# Designing a minibinder against ribosomal protein bS6

A lone tryptophan sits on the β-sheet of bS6, a protein of the bacterial small ribosomal subunit. Around it, hydrophobic side chains mingle with arginines to form the site addressed here by an 84-residue helical binder.

Target sequence: MRYYETMMILKSSLDHEGTEGVITNFKGLIQKLGGKVIDEERWGRRKLAYPIKHQESGIYAILYFTGEGDLVKELDRVMKITDEVTRYRIVKRDDLLKKSLMRGE

Starting binder: GREEENAAVRAIIAALEKAIPELPESIASRLRLYASLLKKYVGRDRRKVRETARLALPTATEGSKYSEHAKDAYILLFFFVNDQ

This is the structural model for those sequences.
């Protein structure tokens, strides 16, 4: 069981319902693949001062989840082909495991 | 390319500088150091830029609960560090 973070940038053209649908689908996928969503941050519509390659105005969300390496491969595959996701990255969060052990969570 | 990388680093610096006045001093002092180092190395020493960005990322994470500008810095750092 490992801890992960994924940051995603969704198309700025999505309305609230579309945004909720996309995020709900990813949370459902994580659960279907045997993972667990442990936290979520919604940072809303943002326009960054200087765009990085493929990074511009969009809807920003972060999911924190647990799972095994096979889950991450499939989540990555699905996010890559999801038109509503303009950019994303999934990273290991070993520090979340350490915090959980220290705090009993 | 090199120009895109430098632009990304300058965006990180700008976001950090906007965030610093809104942060507790324990966080601000570290981000001030990292912004200073990024300014020193951008366009001059790519390895030092990357090393500094990796150090700045968790500190920007700490700041993100206090400042919308720190959230911007975290986003920029996150993709800069992890897309390469």
């Amino acid at each position: 069981m490992r801890y992960y973070e994924t940051m995603m940038i969704l198309k700025s053209s999505l309305d609230h319902e579309g945004t909720e649908g996309v995020i709900t689908n990813f949370k459902g996928l994580i659960q279907k693949l045997g993972g667990k969503v442990i936290d979520e941050e919604r940072w809303g519509r943002r326009k960054l001062a200087y765009p990085i390659k493929h990074q511009e105005s969009g809807i920003y969300a972060i999911l924190y989840f647990t799972g095994e390496g096979d889950l991450v491969k499939e989540l990555d595959r699905v996010m890559k082909i999801t038109d509503e996701v303009t950019r994303y990255r999934i990273v290991k969060r070993d520090d979340l495991l350490k915090k959980s052990l220290m705090r009993g969570e | 390319g090199r120009e895109e990388e430098n632009a990304a680093v300058r965006a990180i610096i700008a976001a950090l500088e906007k965030a610093i006045p809104e942060l507790p001093e324990s966080i601000a002092s570290r981000l001030r150091l990292y912004a200073s180092l990024l300014k020193k190395y951008v366009g001059r020493d790519r390895r030092k830029v990357r090393e500094t960005a990796r150090l700045a990322l968790p500190t920007a994470t700490e700041g993100s609960k206090y400042s919308e500008h720190a959230k911007d810095a975290y986003i920029l750092l996150f993709f800069f560090v992890n897309d390469q």

Nothing here is measured: the structures are predictions, and each effect on binding is a computational judgment of the modelled interface.

The binder's fourth helix supplies most of the starting contacts. Its Tyr74, Ile75, Phe78 and Phe79 gather around target Met7, while its Glu68, Asp72 and nearby Asp83 pair with target arginines. Each round mutates the reference, meaning the best binder so far.

## Round 1: Phenylalanine 79 to tyrosine

Binder Phe79 rests against target Met7, Ile9, Arg87, Tyr88 and Arg89. With tyrosine here, the variant is predicted to bind far more weakly than the reference. Tyr79 hydrogen-bonds to Arg87 and still touches Arg89, but leaves the other residues as the binder shifts. The hydroxyl probably fits poorly in this hydrophobic patch.

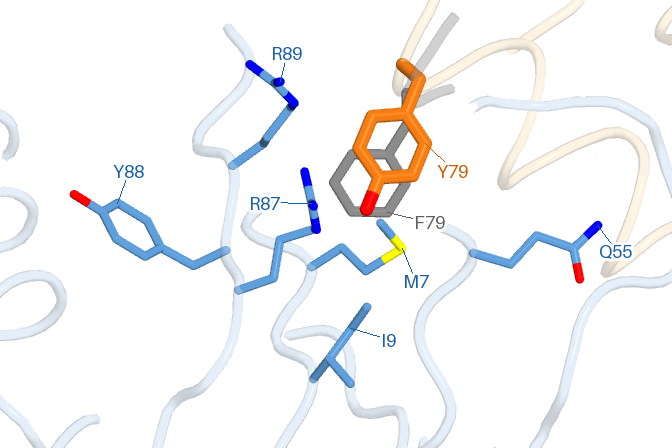
Phenylalanine 79 to tyrosine near target Met7, Ile9 and Arg87, with the old side chain gray, the new one orange and target residues blue. Here and below, any dashes link polar atoms that lie close in one sampled model; the discussion ignores those that don't recur across predictions.

## Round 2: Lysine 71 to arginine

Binder Lys71, in helix 4, lies against target Trp43. Arginine weakens the predicted association. It keeps the tryptophan contact but also brings its positive charge close to target Arg46. Its broader head may fit here less well than slender lysine.

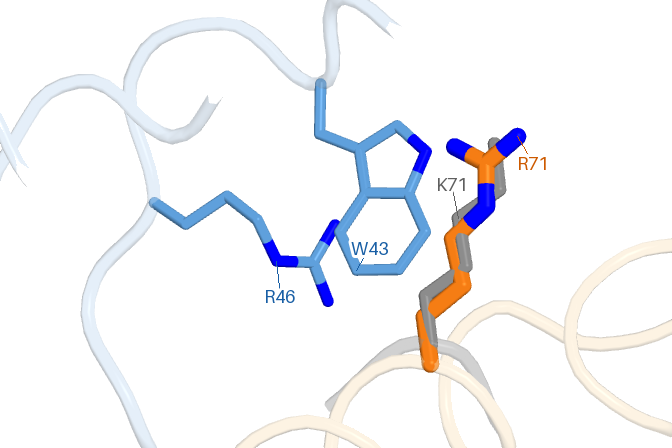
Lysine 71 to arginine beside target Trp43 and Arg46.

## Round 3: Phenylalanine 78 to leucine, aspartate 83 to leucine

Binder Phe78 covers target Glu5, Met7, Arg89 and Val91, while Asp83 forms salt bridges with Arg87 and Arg89. The double mutant performs far worse in the model. Leu78 reaches only Met7, Leu83 merely grazes Arg89, and binder Asn82 loses Val91. Lost packing and lost charge pairing could both contribute.

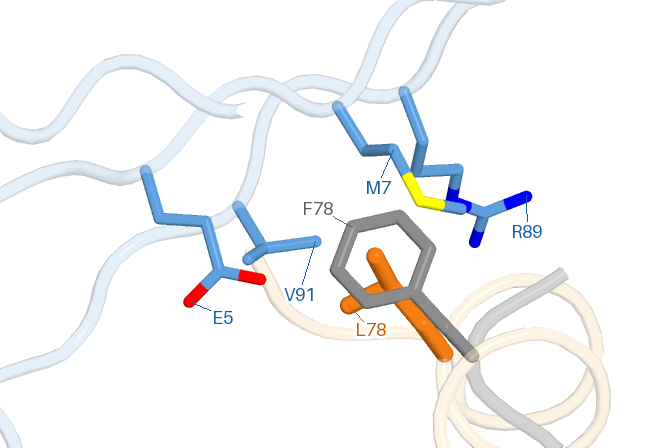
Phenylalanine 78 to leucine among target Glu5, Met7, Arg89 and Val91.

## Round 4: Alanine 8 to arginine, glutamate 68 to methionine

Binder Ala8, in helix 1, has no stable target contact; Glu68 holds target Arg46 through a salt bridge and a backbone hydrogen bond. The reference is expected to remain the better binder. Arg8 hydrogen-bonds to target Tyr50 and touches Pro51, but approaches positively charged Arg87. Met68 only brushes Arg46. Either change in electrostatics may be responsible.

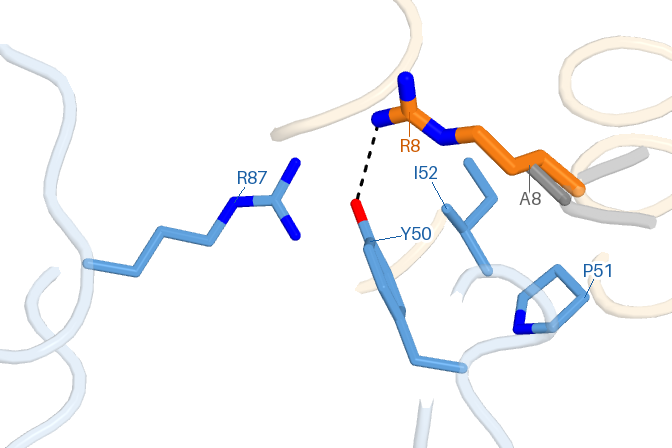
Alanine 8 to arginine near target Tyr50, Pro51 and Arg87.

## Round 5: Lysine 71 to valine

Binder Lys71 again starts against target Trp43. The variant's affinity is estimated to be far below the reference's. Val71 touches Trp43 and Arg46, but binder Ser64 loses the tryptophan. Valine is uncharged, so repulsion cannot explain both substitutions; lysine's length and flexibility may matter.

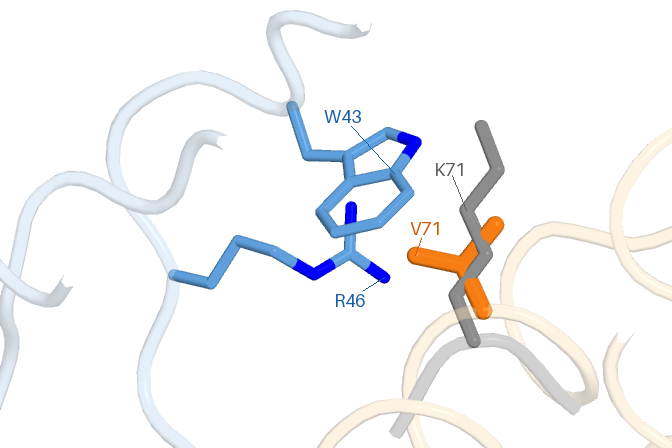
Lysine 71 to valine beside target Trp43 and Arg46.

## Round 6: Alanine 8 to arginine, phenylalanine 79 to leucine

Binder Ala8 makes no lasting contact, whereas Phe79 fills the patch by target Met7 and Ile9. Predicted binding is much weaker. Arg8 finds no steady partner, Leu79 retains only target Arg87, and the binder moves, pulling its Ile75 off Met7. Leucine may fill the patch poorly, although its effect is not isolated.

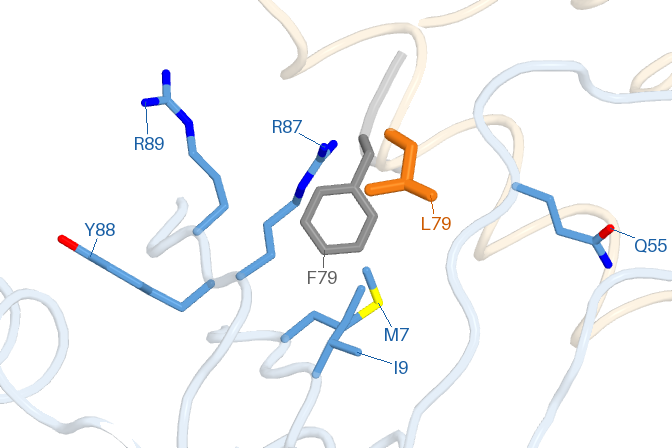
Phenylalanine 79 to leucine near target Met7, Ile9 and Arg87.

## Round 7: Phenylalanine 78 to alanine

Binder Phe78 spans the sheet from target Glu5 to Val91. Removing its ring greatly weakens the modelled association. Ala78 hardly reaches target Met7, Arg89 and Val91, the binder shifts, and its Asp83 loses the salt bridge to Arg87. The ring probably both buries surface and positions the helix.

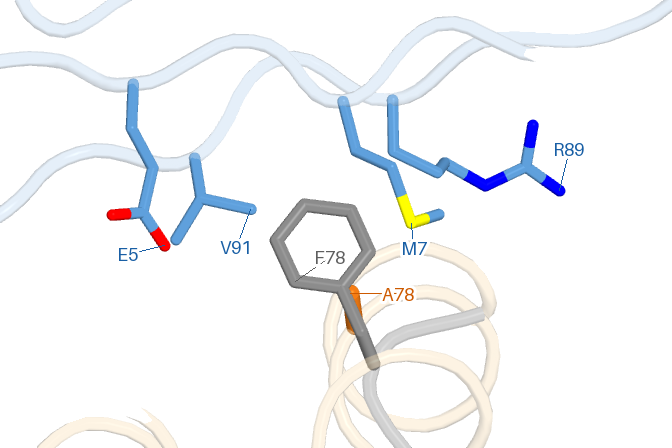
Phenylalanine 78 to alanine among target Glu5, Met7, Arg89 and Val91.

## Round 8: Phenylalanine 78 to tryptophan, phenylalanine 79 to aspartate

Both binder rings normally contact target Met7 and Arg89. This variant is predicted to perform far worse than the reference. Trp78 touches target Met7, Tyr88 and Arg89, and Asp79 pairs with Arg87, but the binder shifts and its Asp83 loses its salt bridges. The new charge pair apparently cannot compensate for the disrupted packing.

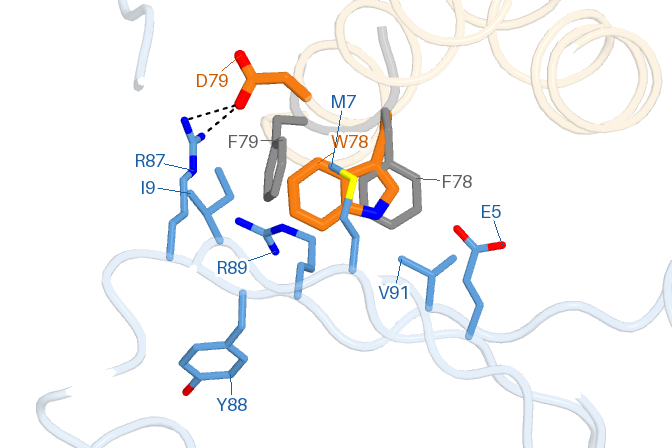
Phenylalanine 78 to tryptophan and phenylalanine 79 to aspartate near target Met7, Arg87 and Arg89.

## Round 9: Tyrosine 74 to phenylalanine, phenylalanine 79 to tyrosine

Binder Tyr74 hydrogen-bonds to target Glu5 and touches Met7 and Trp43; Phe79 sits by Met7 and Ile9. The model favors the reference by a wide margin. Phe74 gains target Ile62 but loses the hydrogen bond, while Tyr79 touches only Met7 and Arg87 in a shifted complex. Tyr79 alone is already costly, so the price of Phe74 remains unclear.

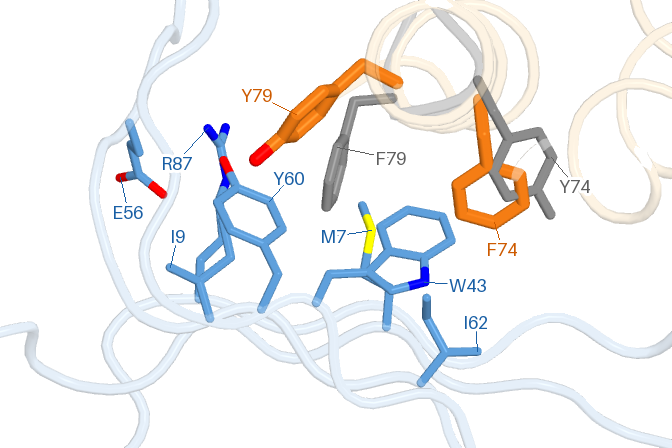
Tyrosine 74 to phenylalanine and phenylalanine 79 to tyrosine near target Met7, Trp43, Ile62 and Arg87.

## Round 10: Glutamate 4 to arginine, aspartate 72 to asparagine

Binder Glu4 has no steady partner; Asp72 forms a salt bridge with target Arg46 and touches Leu48. Estimated affinity stays close to the reference's, and the reference is kept. Asn72 hydrogen-bonds to Arg46 and retains Leu48, while Arg4 reaches target Ile52. A neutral polar group may suffice at 72, unless Arg4 masks a loss.

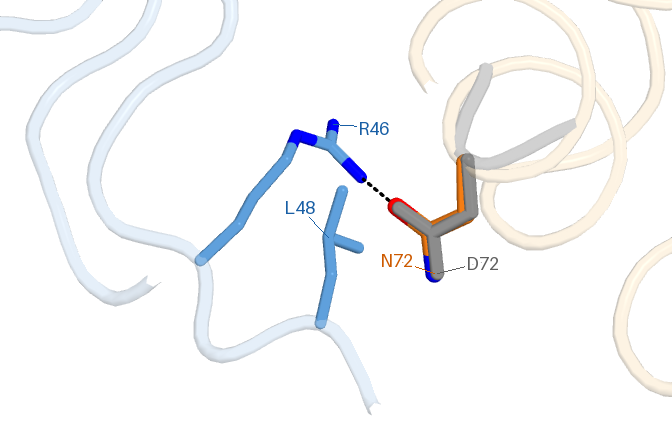
Aspartate 72 to asparagine beside target Arg46 and Leu48.

## Round 11: Arginine 2 to glutamate, tyrosine 66 to phenylalanine

Neither binder Arg2, in helix 1, nor Tyr66, in helix 3, has a stable target contact. The variant is predicted to bind more tightly and becomes the reference, carrying both mutations forward. The new residues also stay clear of the target, so direct contacts do not explain the gain.

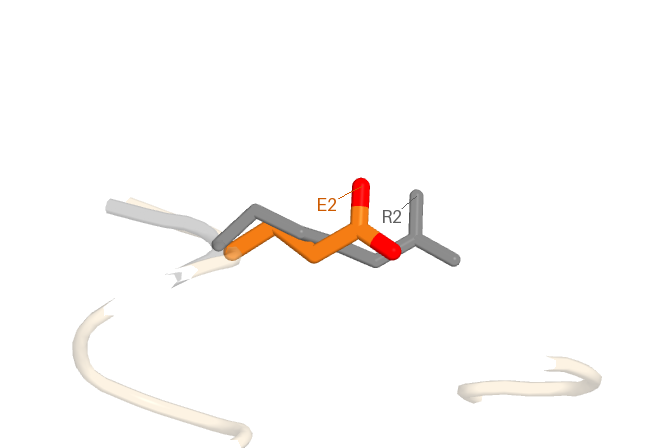
Arginine 2 to glutamate, with the old binder laid onto the new pose and no target residue close enough to draw.

## Round 12: Lysine 71 to arginine

In the new reference, binder Lys71 touches both target Trp43 and Arg46. Arginine sharply weakens the computed association. Its own partners are unchanged, but binder Ser64 loses Trp43, and Ala7 and Ala8 lose target Pro51. Because lysine also sits near Arg46, shape seems a likelier cause than charge alone.

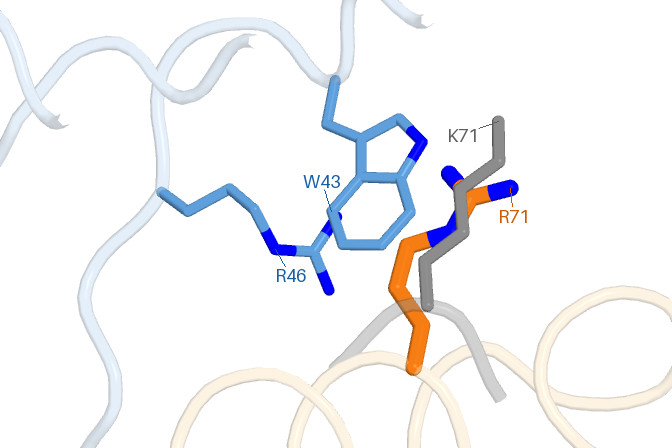
Lysine 71 to arginine against target Trp43 and Arg46.

## Round 13: Glutamate 68 to aspartate

Binder Glu68 forms a salt bridge with target Arg46. The shorter acid performs worse in the prediction. Asp68 keeps the bridge and adds a backbone hydrogen bond, while binder Lys71 parts from Arg46. These contacts offer no clear explanation.

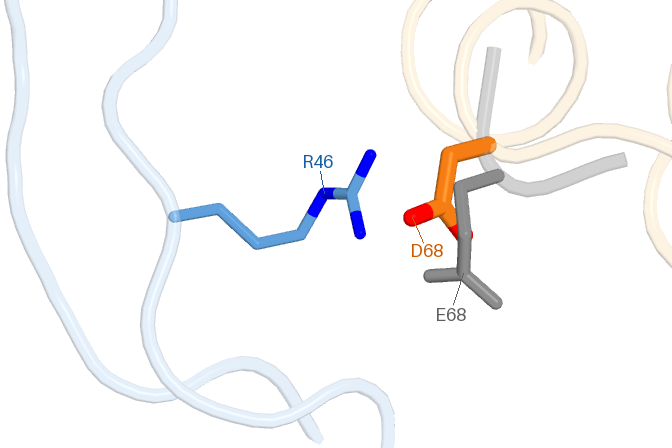
Glutamate 68 to aspartate beside target Arg46.

## Round 14: Tyrosine 74 to methionine

Binder Tyr74 combines a hydrogen bond to target Glu5 with packing against Met7 and Trp43. The reference is expected to outperform this variant. Met74 preserves the hydrophobic contacts but loses the hydrogen bond, suggesting that the hydroxyl, the rigid ring or both are useful.

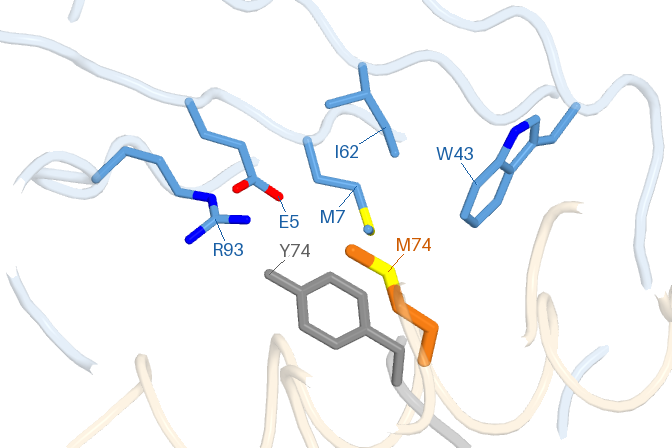
Tyrosine 74 to methionine near target Glu5, Met7 and Trp43.

## Round 15: Threonine 59 to isoleucine, glutamate 62 to leucine

Binder Thr59 and Glu62, in helix 3, make no lasting target contact. Estimated affinity falls below the reference's. Neither replacement engages the target; elsewhere, binder Leu76 gains target Leu48 and Ala8 loses Pro51. The contacts leave the cause unresolved.

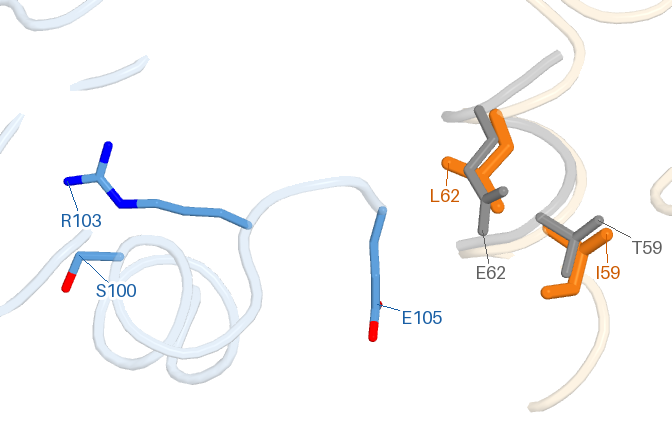
Threonine 59 to isoleucine and glutamate 62 to leucine, with target Ser100, Arg103 and Glu105.

## Round 16: Glutamate 68 to methionine, asparagine 82 to alanine

Binder Glu68 pairs with target Arg46, and Asn82 rests against Val91. The variant is predicted to bind more weakly. Met68 scarcely touches Arg46, and Ala82 contacts target Arg89 instead of Val91. The lost salt bridge is a plausible cause, shared with round 4, but Met68 is never tested alone.

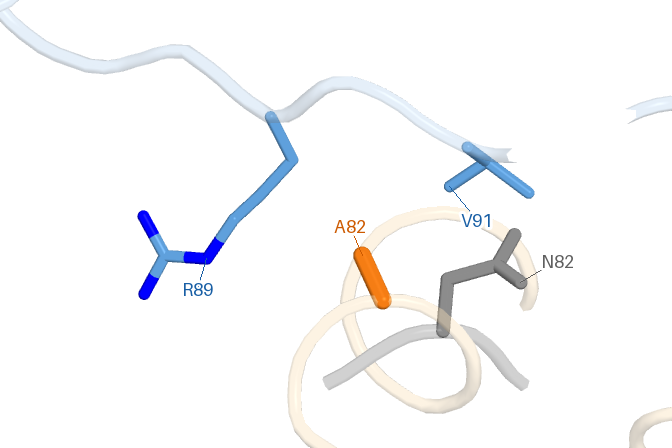
Asparagine 82 to alanine near target Arg89 and Val91.

## Round 17: Threonine 61 to glutamate

Binder Thr61, in helix 3, has no steady target contact. Glutamate strengthens the predicted association and is carried forward. Glu61 forms a salt bridge with target Arg93 and a hydrogen bond to Tyr64. These interactions probably outweigh its proximity to the target's negatively charged Glu5.

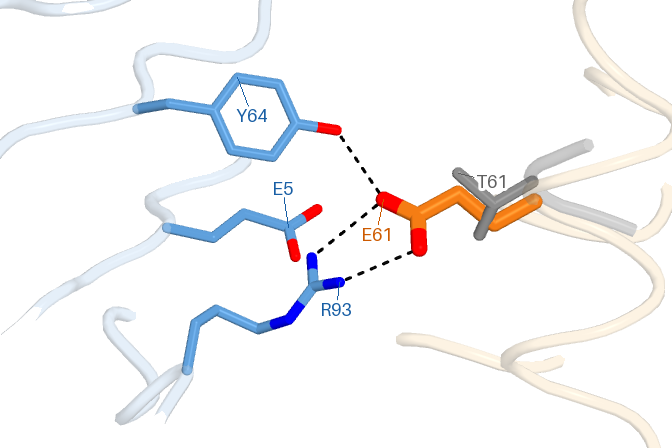
Threonine 61 to glutamate near target Glu5, Tyr64 and Arg93.

## The final design

The best design combines arginine 2 to glutamate, tyrosine 66 to phenylalanine and threonine 61 to glutamate. It is predicted to bind far better than the starting binder, with a confidently modelled interface.

Final binder: GEEEENAAVRAIIAALEKAIPELPESIASRLRLYASLLKKYVGRDRRKVRETARLALPTAEEGSKFSEHAKDAYILLFFFVNDQ

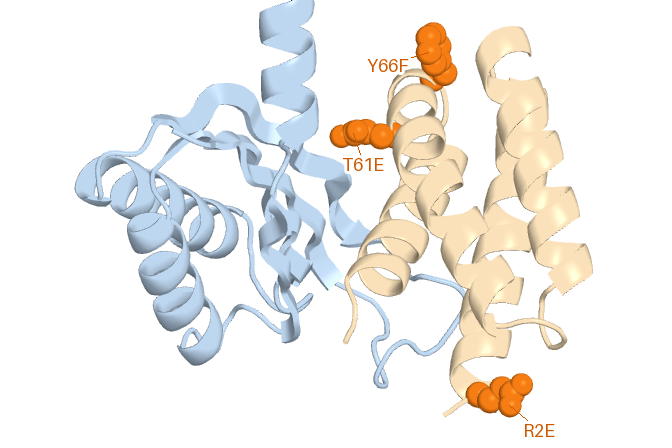
The final complex, with the target pale blue, the binder pale orange and side chains that differ from the start as orange spheres.

## What bS6 wants from a binder

The predictions favor a hydrophobic center on helix 4. Binder Phe78 and Phe79 cover the sheet around target Met7, Ile9 and Val91, while Tyr74 adds a hydrogen bond to Glu5. Binder Ile75, never varied, sits between target Met7, Trp43, Leu48 and Tyr60. Beside Trp43, lysine is preferred at binder position 71.

Around this center, the predictions favor acids facing target arginines: Glu61 for Arg93, Glu68 for Arg46 and, on less direct evidence, Asp83 for Arg87 and Arg89. Position 72 appears to accept aspartate or asparagine.

The changes to avoid, on these predictions, are shrinking either central phenylalanine, adding polarity at 79, placing arginine or valine at 71, using methionine at 74, and shortening or neutralizing the acid at 68. New polar contacts look most useful when they extend the interface and leave its hydrophobic center intact.